The starting design is a 63-residue helical minibinder that lays its fourth helix across the beta strands of a VCBS repeat-containing protein from Chitinophagia.

Target sequence: MKNCFVFGLLILVNSLVAQGYKRYDSTLKIGKAGFKIFCLNKTPDRNTLTIRPIGFKSEAREASLEIKARVLSAEIDDLNNDGFPEVIIFIEEPKGNKSLFCISSKENERMEPIFFPDIKDDMRLSKGYRGADEFRLLEGVLFRKFPVFESDTAIKAPTNKVRQILYRVIAGEQGSWKFKSFKDFDMNAEVK

Starting binder: MRLEDFKSLVSDEDFEELKSLYKKYGVDDDDTLEQVIASLRRQRKDSDDFDWLLTFLIVVAER

The binder's Trp52, Thr55, Phe56, Val59 and Val60 cover a hydrophobic patch formed by the target's Phe143, Leu166, Phe185 and Met187. Around it, the binder's Glu17 pairs with Lys183, Arg41 with Glu139, Asp48 and Asp51 with Arg168, and Glu62 with Arg136. Throughout, residues numbered above 63 are the target's, and every swap is in the binder.

All structures and outcomes here come from computer prediction rather than measurement. Each trial modifies the incumbent, the best design so far, and is compared with it.

## Trial 1: position 14

With alanine in place of Asp14, the design is predicted to bind more weakly. The aspartate, in the second helix, only grazes the target's Lys183, Phe185 and Asp186, and alanine makes no lasting contact. A negative charge near Lys183 may be useful even without a close pairing. The swap is dropped.

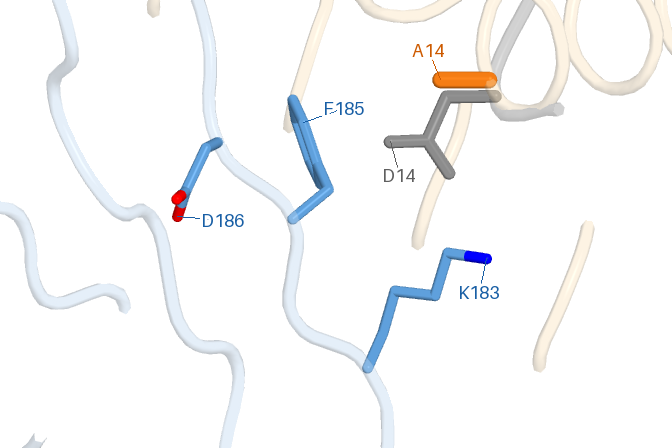
Alanine in place of Asp14 near Lys183, Phe185 and Asp186, with the old side chain gray, the new one orange and target residues blue. Here and below, any dashes link polar atoms that lie close in one sampled model; the text goes by what most predictions agree on, which may be fewer bonds.

## Trial 2: positions 52 and 63

Glutamate in place of Trp52 and histidine in place of Arg63 make the binder far less likely to bind, by the model, which cannot place it reliably. Trp52 rests against the target's Leu166, Lys183 and Phe185, whereas Arg63 merely brushes Glu190 and Lys192. Trading a large ring for a charge on a greasy surface is the likelier cause, though the pair cannot be separated. Neither is kept.

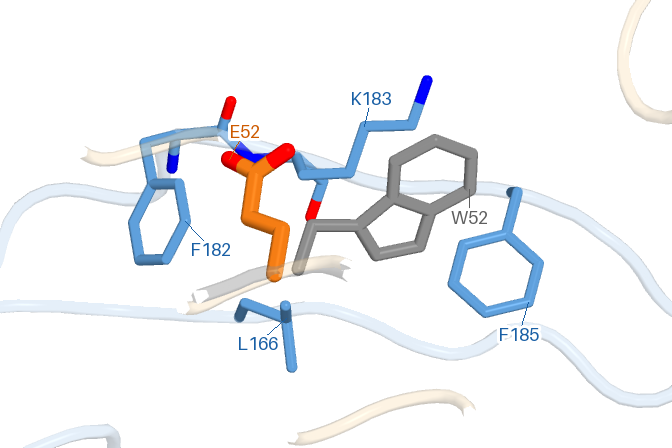
Glutamate in place of Trp52, laid onto the earlier design's pose, with Leu166, Phe182, Lys183 and Phe185.

## Trial 3: positions 62 and 63

Lysine in place of both Glu62 and Arg63 is expected to give a weaker binder. Glu62 forms a salt bridge with the target's Arg136, and lysine puts a positive charge beside that arginine instead. Lys63 also loses a faint contact with Glu190. Repulsion plausibly explains the drop, and the incumbent stays.

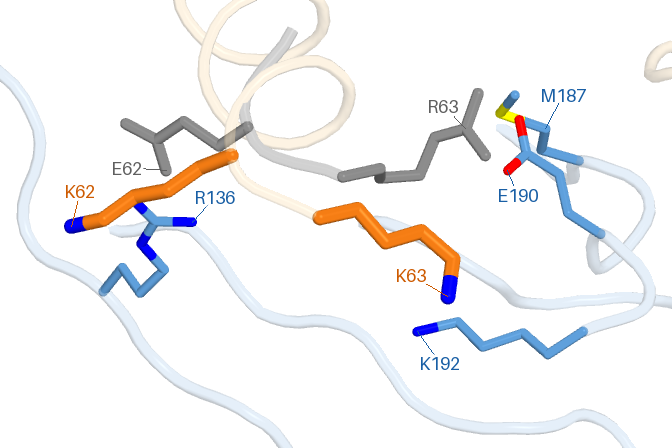
Lysines in place of Glu62 and Arg63, with Arg136, Met187, Glu190 and Lys192.

## Trial 4: positions 10 and 59

Aspartate in place of Val10, together with isoleucine in place of Val59, is predicted to be very harmful. Val10, in a loop, lies against the target's Met187, and Val59 meets Phe143. The variant has no dependable placement, so a charge beside methionine and crowding at Phe143 both remain possible causes. Both swaps are discarded.

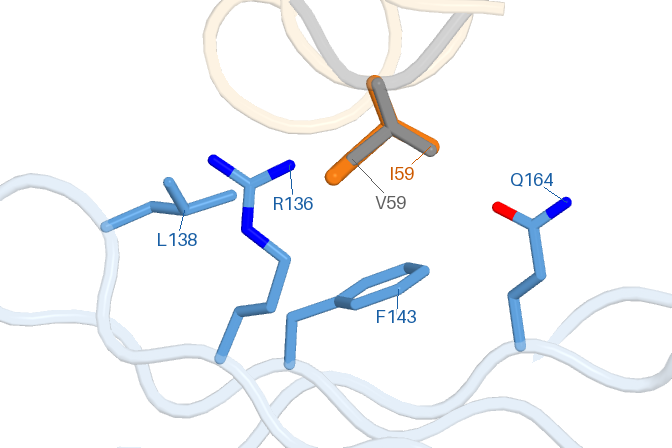
Isoleucine in place of Val59, with Arg136, Leu138, Phe143 and Gln164.

## Trial 5: positions 17, 41 and 51

Glycine in place of Glu17, glutamine in place of Arg41 and glutamate in place of Asp51 yield a much weaker predicted binder. The original residues form salt bridges with the target's Lys183, Glu139 and Arg168, respectively. The swaps remove two charges and lengthen the third side chain, and glycine may also loosen the second helix. With no trustworthy complex, blame cannot be divided, and none is retained.

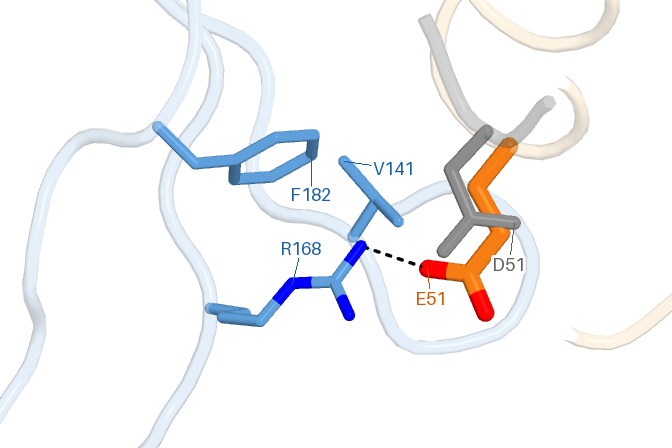
Glutamate in place of Asp51, with Val141, Arg168 and Phe182.

## Trial 6: positions 46 and 54

With glycine in place of Asp46 and histidine in place of Leu54, the design is predicted to bind more tightly. Loop position 46 has no persistent target contact before or after, and position 54 still only skims Glu139. Elsewhere, the binder's Arg63 gains a hydrogen bond to the backbone of Asn188, while Val10 leaves Met187.

The local contacts do not explain the gain, although glycine might ease the turn into the fourth helix. This becomes the incumbent.

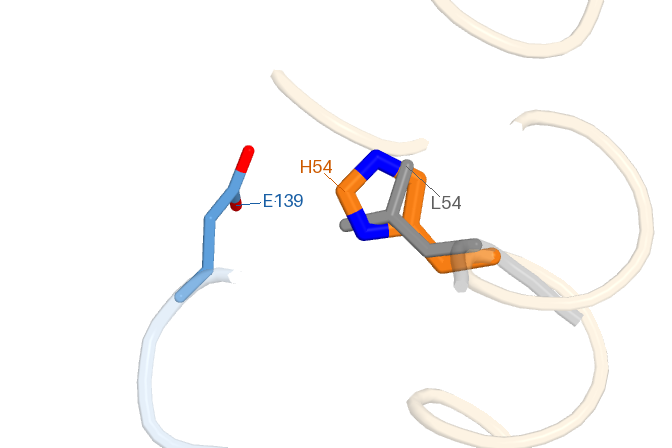
Histidine in place of Leu54, beside Glu139.

## Trial 7: positions 14, 51 and 52

Methionine in place of Asp14, leucine in place of Asp51 and aspartate in place of Trp52 leave the design far less likely to bind, by the model. In the incumbent, Asp14 pairs with the target's Lys183 and Asp51 with Arg168. Both charges disappear, while a new one replaces the ring covering Leu166 and Phe185. Any of these could account for the failure to dock convincingly, and all are dropped.

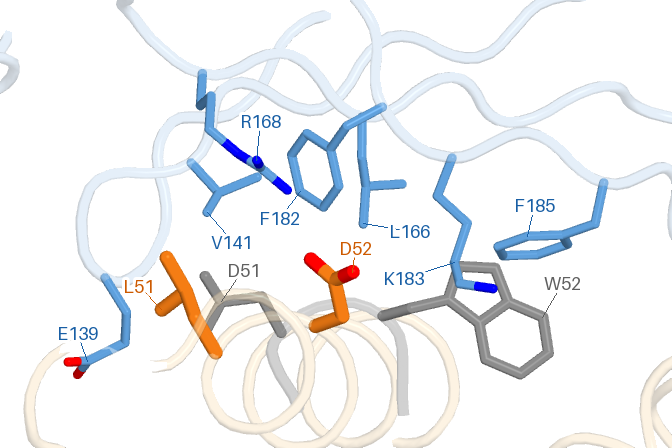
Leucine in place of Asp51 and aspartate in place of Trp52, with nearby residues including Leu166, Arg168 and Phe185.

## Trial 8: positions 9 and 56

A far weaker binder is expected from glycine in place of Leu9 and threonine in place of Phe56. Leu9 makes a backbone hydrogen bond with the target's Asn188, and Phe56 spans Phe185 and Met187. Glycine could keep that bond but may destabilize the first helix, and threonine is probably too small to cover the patch. No reliable arrangement emerges, so the incumbent stands.

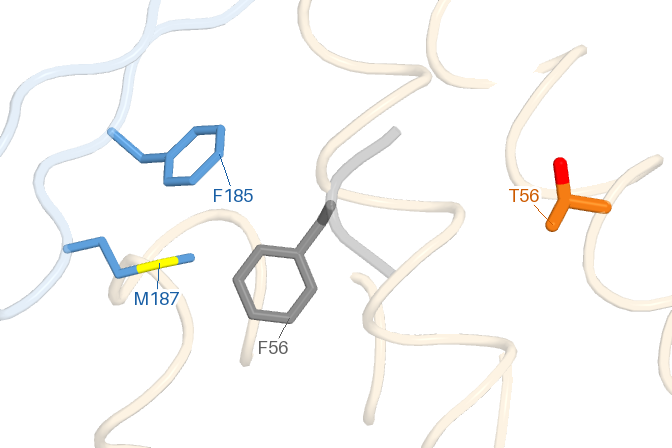
Threonine in place of Phe56, laid onto the earlier design's pose, with Phe185 and Met187.

## Trial 9: positions 56 and 63

Serine in place of Phe56 and lysine in place of Arg63 are predicted to weaken binding sharply. The model again cannot settle on a complex. Serine offers little to the target's Phe185 and Met187, and lysine may not reproduce the arginine's hold on Asn188 and Glu190. Together with trial 8, this suggests that small polar residues suit position 56 poorly, though neither trial isolates it. The pair is set aside.

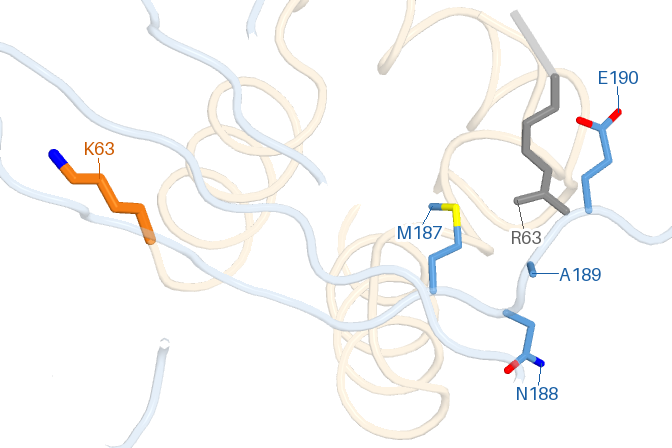
Lysine in place of Arg63, laid onto the earlier design's pose, with Met187, Asn188, Ala189 and Glu190.

## Trial 10: position 27

Isoleucine in place of Val27 is predicted to be harmless, with no real gain. Neither side chain engages the target from this loop, so the extra carbon probably has little bearing on the interface. Valine stays.

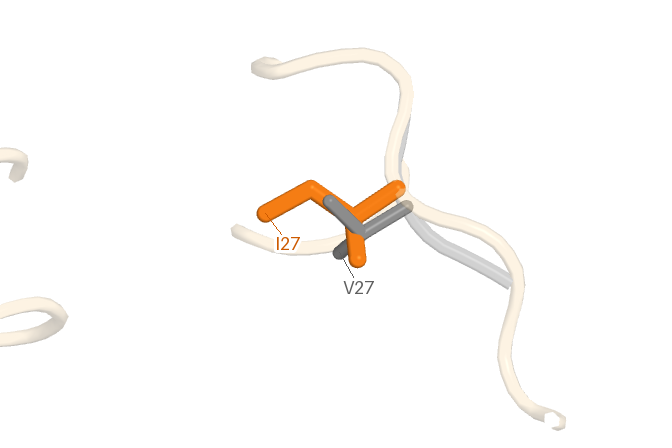
Isoleucine in place of Val27, with no target residue close enough to draw.

## Trial 11: positions 54 and 56

With phenylalanine in place of His54 and leucine in place of Phe56, predicted binding is about the same. Phe54 leans more fully on the target's Glu139, while Leu56 keeps Phe185 but gives up Met187. The binder's Arg63 also loses its bond to Asn188. Gains and losses may cancel, but position 56 apparently need not be aromatic in this pairing. The incumbent is unchanged.

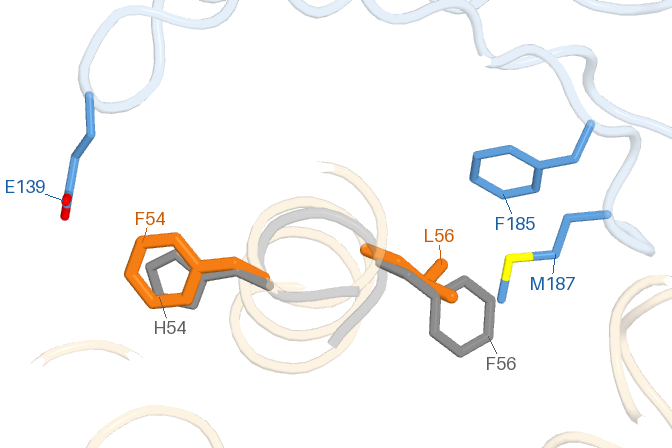
Phenylalanine in place of His54 and leucine in place of Phe56, with Glu139, Phe185 and Met187.

## Trial 12: positions 14 and 62

Glutamate in place of Asp14 and aspartate in place of Glu62 are predicted to be very harmful. Asp62 still pairs with the target's Arg136, but Glu14 lies against Phe185 instead of bridging to Lys183. The binder's Phe6 picks up Met187, while Arg63 loses Asn188 and Glu190. Both charges are preserved, so side-chain length seems to matter at one or both positions. Neither swap survives.

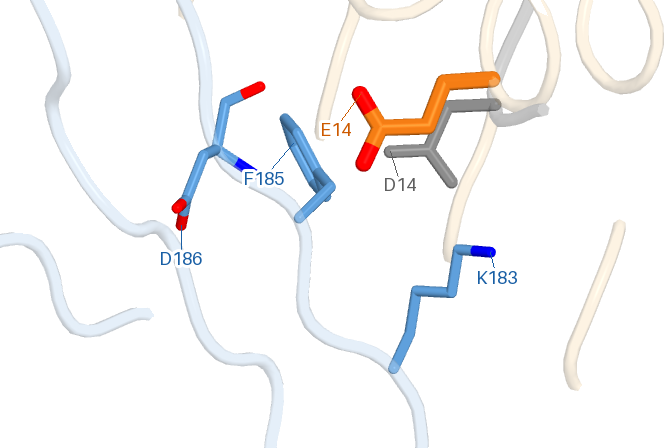
Glutamate in place of Asp14, with Lys183, Phe185 and Asp186.

## Trial 13: positions 9 and 56

Valine in place of Leu9 and methionine in place of Phe56 are expected to make a much weaker binder. Val9 keeps the backbone bond to the target's Asn188 and adds Met187, while Met56 holds only Phe185. The whole binder shifts, bringing Thr55 to Phe185, Ile58 to Phe143 and Val59 to Gln164.

Meanwhile, Asp14 and Glu17 lose their salt bridges to Lys183, and Asp48 loses its bridge to Arg168. The new contacts apparently cannot compensate, and the variant is dropped.

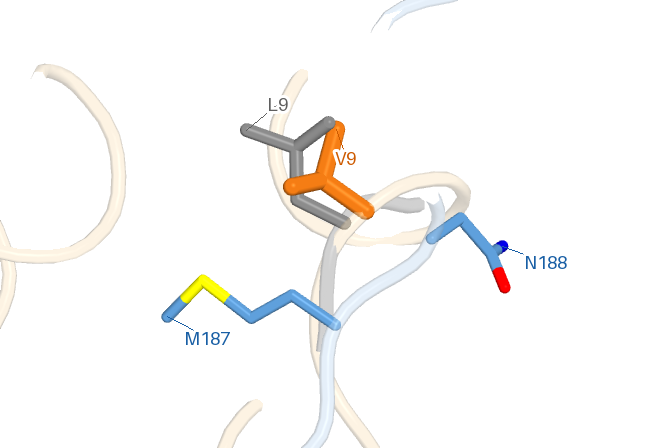
Valine in place of Leu9, with Met187 and Asn188.

## Trial 14: position 55

Isoleucine in place of Thr55 is predicted to bind far more tightly. Threonine touches the target's Phe143 and Leu166, whereas isoleucine nestles among Leu138, Val141 and Leu166. The binder's His54 and Ile58 also settle against Glu139. Replacing a hydroxyl with more hydrocarbon probably fills this nonpolar site better and avoids burying a polar group. This single swap earns the credit and joins the incumbent.

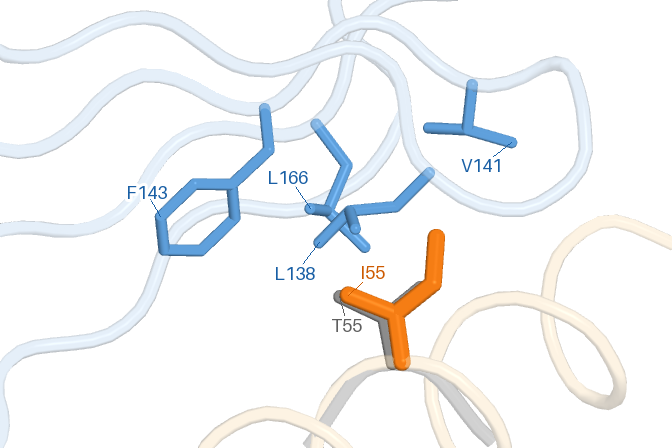
Isoleucine in place of Thr55, with Leu138, Val141, Phe143 and Leu166.

## Trial 15: position 7

Arginine in place of Lys7 leaves the design about as likely to bind, by the model. This first-helix position keeps its charge and has no stable target contact with either residue. Lysine remains.

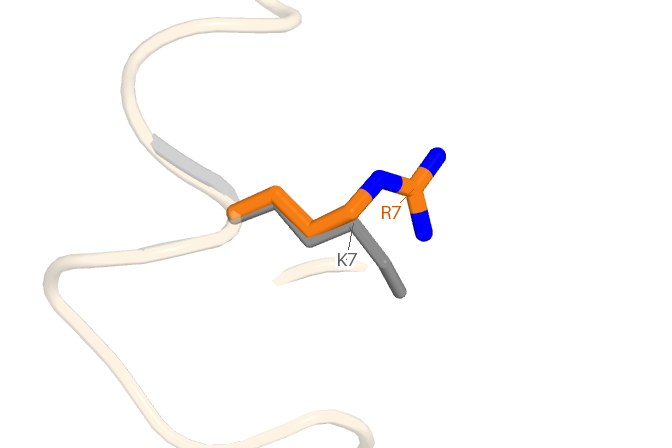
Arginine in place of Lys7, with no target residue close enough to draw.

## Trial 16: positions 55 and 62

Predicted binding falls steeply with glycine in place of Ile55 and arginine in place of Glu62. Glycine removes the side chain that fills the space by the target's Leu138, Val141 and Leu166, and arginine turns the Arg136 partner into a like charge. Trials 14 and 3 suggest that both could hurt. The model finds no credible placement, and both are rejected.

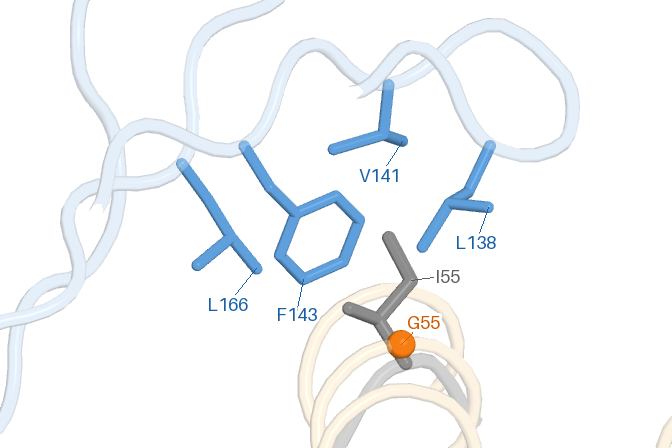
Glycine in place of Ile55, with Leu138, Val141, Phe143 and Leu166.

## Trial 17: positions 51, 52 and 54

Serine in place of Asp51, phenylalanine in place of Trp52 and leucine in place of His54 are together predicted to be helpful. Ser51 trades the salt bridge with the target's Arg168 for a hydrogen bond, keeping Phe182 but leaving Val141. Phe52 reaches Leu166 as well as Lys183 and Phe185, whereas the incumbent's tryptophan meets only the latter pair. Leu54, the original residue restored, stays against Glu139.

The smaller ring may fit better beside Ile55, and Asp48 still supplies a charge for Arg168. No swap can be credited alone, and all three are carried forward.

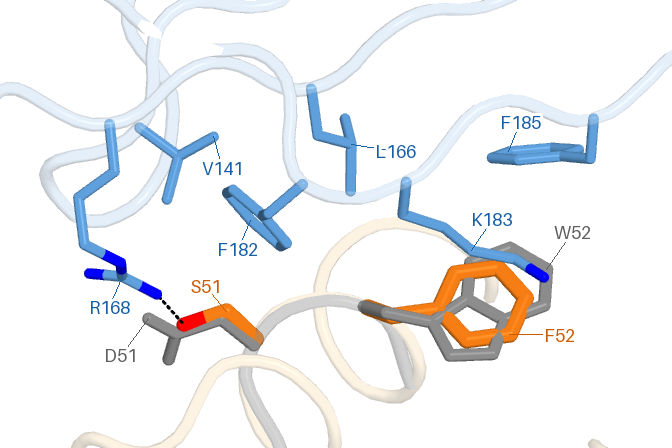
Serine in place of Asp51 and phenylalanine in place of Trp52, with nearby residues including Leu166, Arg168, Phe182 and Phe185.

## Trial 18: position 8

Aspartate in place of Ser8 makes essentially no difference to predicted binding. The hydrogen bond to the target's Asn188 comes from the binder's backbone and persists, which probably explains the tolerance. Serine is kept.

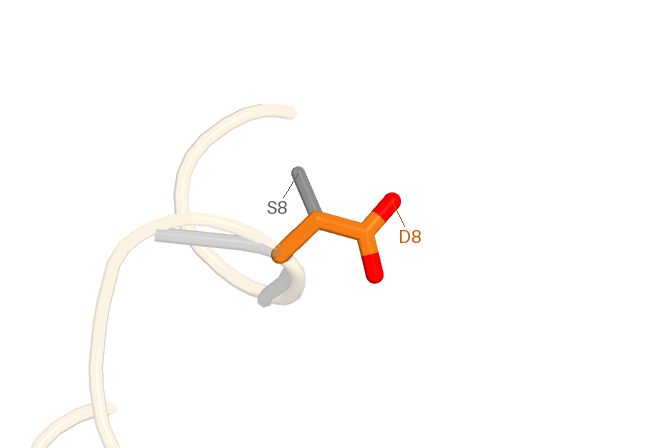
Aspartate in place of Ser8, with no target residue close enough to draw.

## The resulting design

The best design is the one from trial 17, which differs from the start by Gly46, Ser51, Phe52 and Ile55. It is predicted to bind far more tightly than the starting design, and its modelled interface is confident.

Final binder: MRLEDFKSLVSDEDFEELKSLYKKYGVDDDDTLEQVIASLRRQRKGSDDFSFLLIFLIVVAER

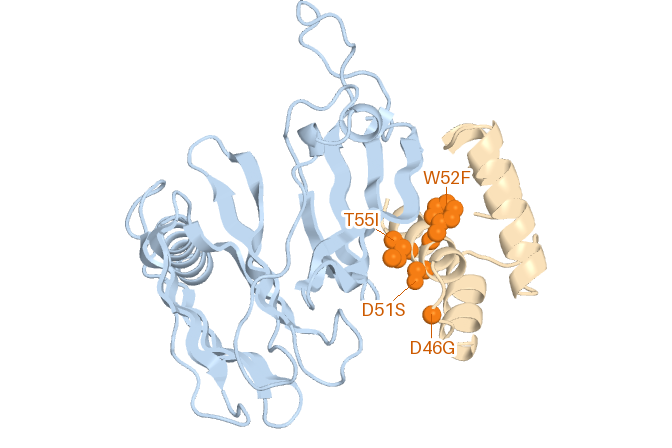
The whole final complex, with the target pale blue, the binder pale orange and side chains that differ from the start as orange spheres.

The predictions favor a hydrophobic face on the binder's fourth helix. The clearest case is isoleucine at 55, which in the final complex meets the target's Leu138, Val141, Phe143 and Leu166. Beside it, they favor an aromatic ring at 52 and a sizeable hydrophobic residue at 56, where phenylalanine covers Phe185 and Met187 and leucine is tolerated alongside Phe54. Valines at 59 and 60 complete the face.

Around the rim, the favored design keeps Asp14 and Glu17 for the target's Lys183, Asp48 and Ser51 for Arg168, Arg41 for Glu139, and Glu62 for Arg136. Arg63 and the backbone at 8 and 9 hold Asn188.

The predictions argue against acids at 52, small polar residues at 56, glycine at 55 and positive charges at 62, although each was tried only alongside other swaps. Even changing the length of the rim's acids warrants caution, while the mild swaps at 7, 8 and 27 are expected to matter little.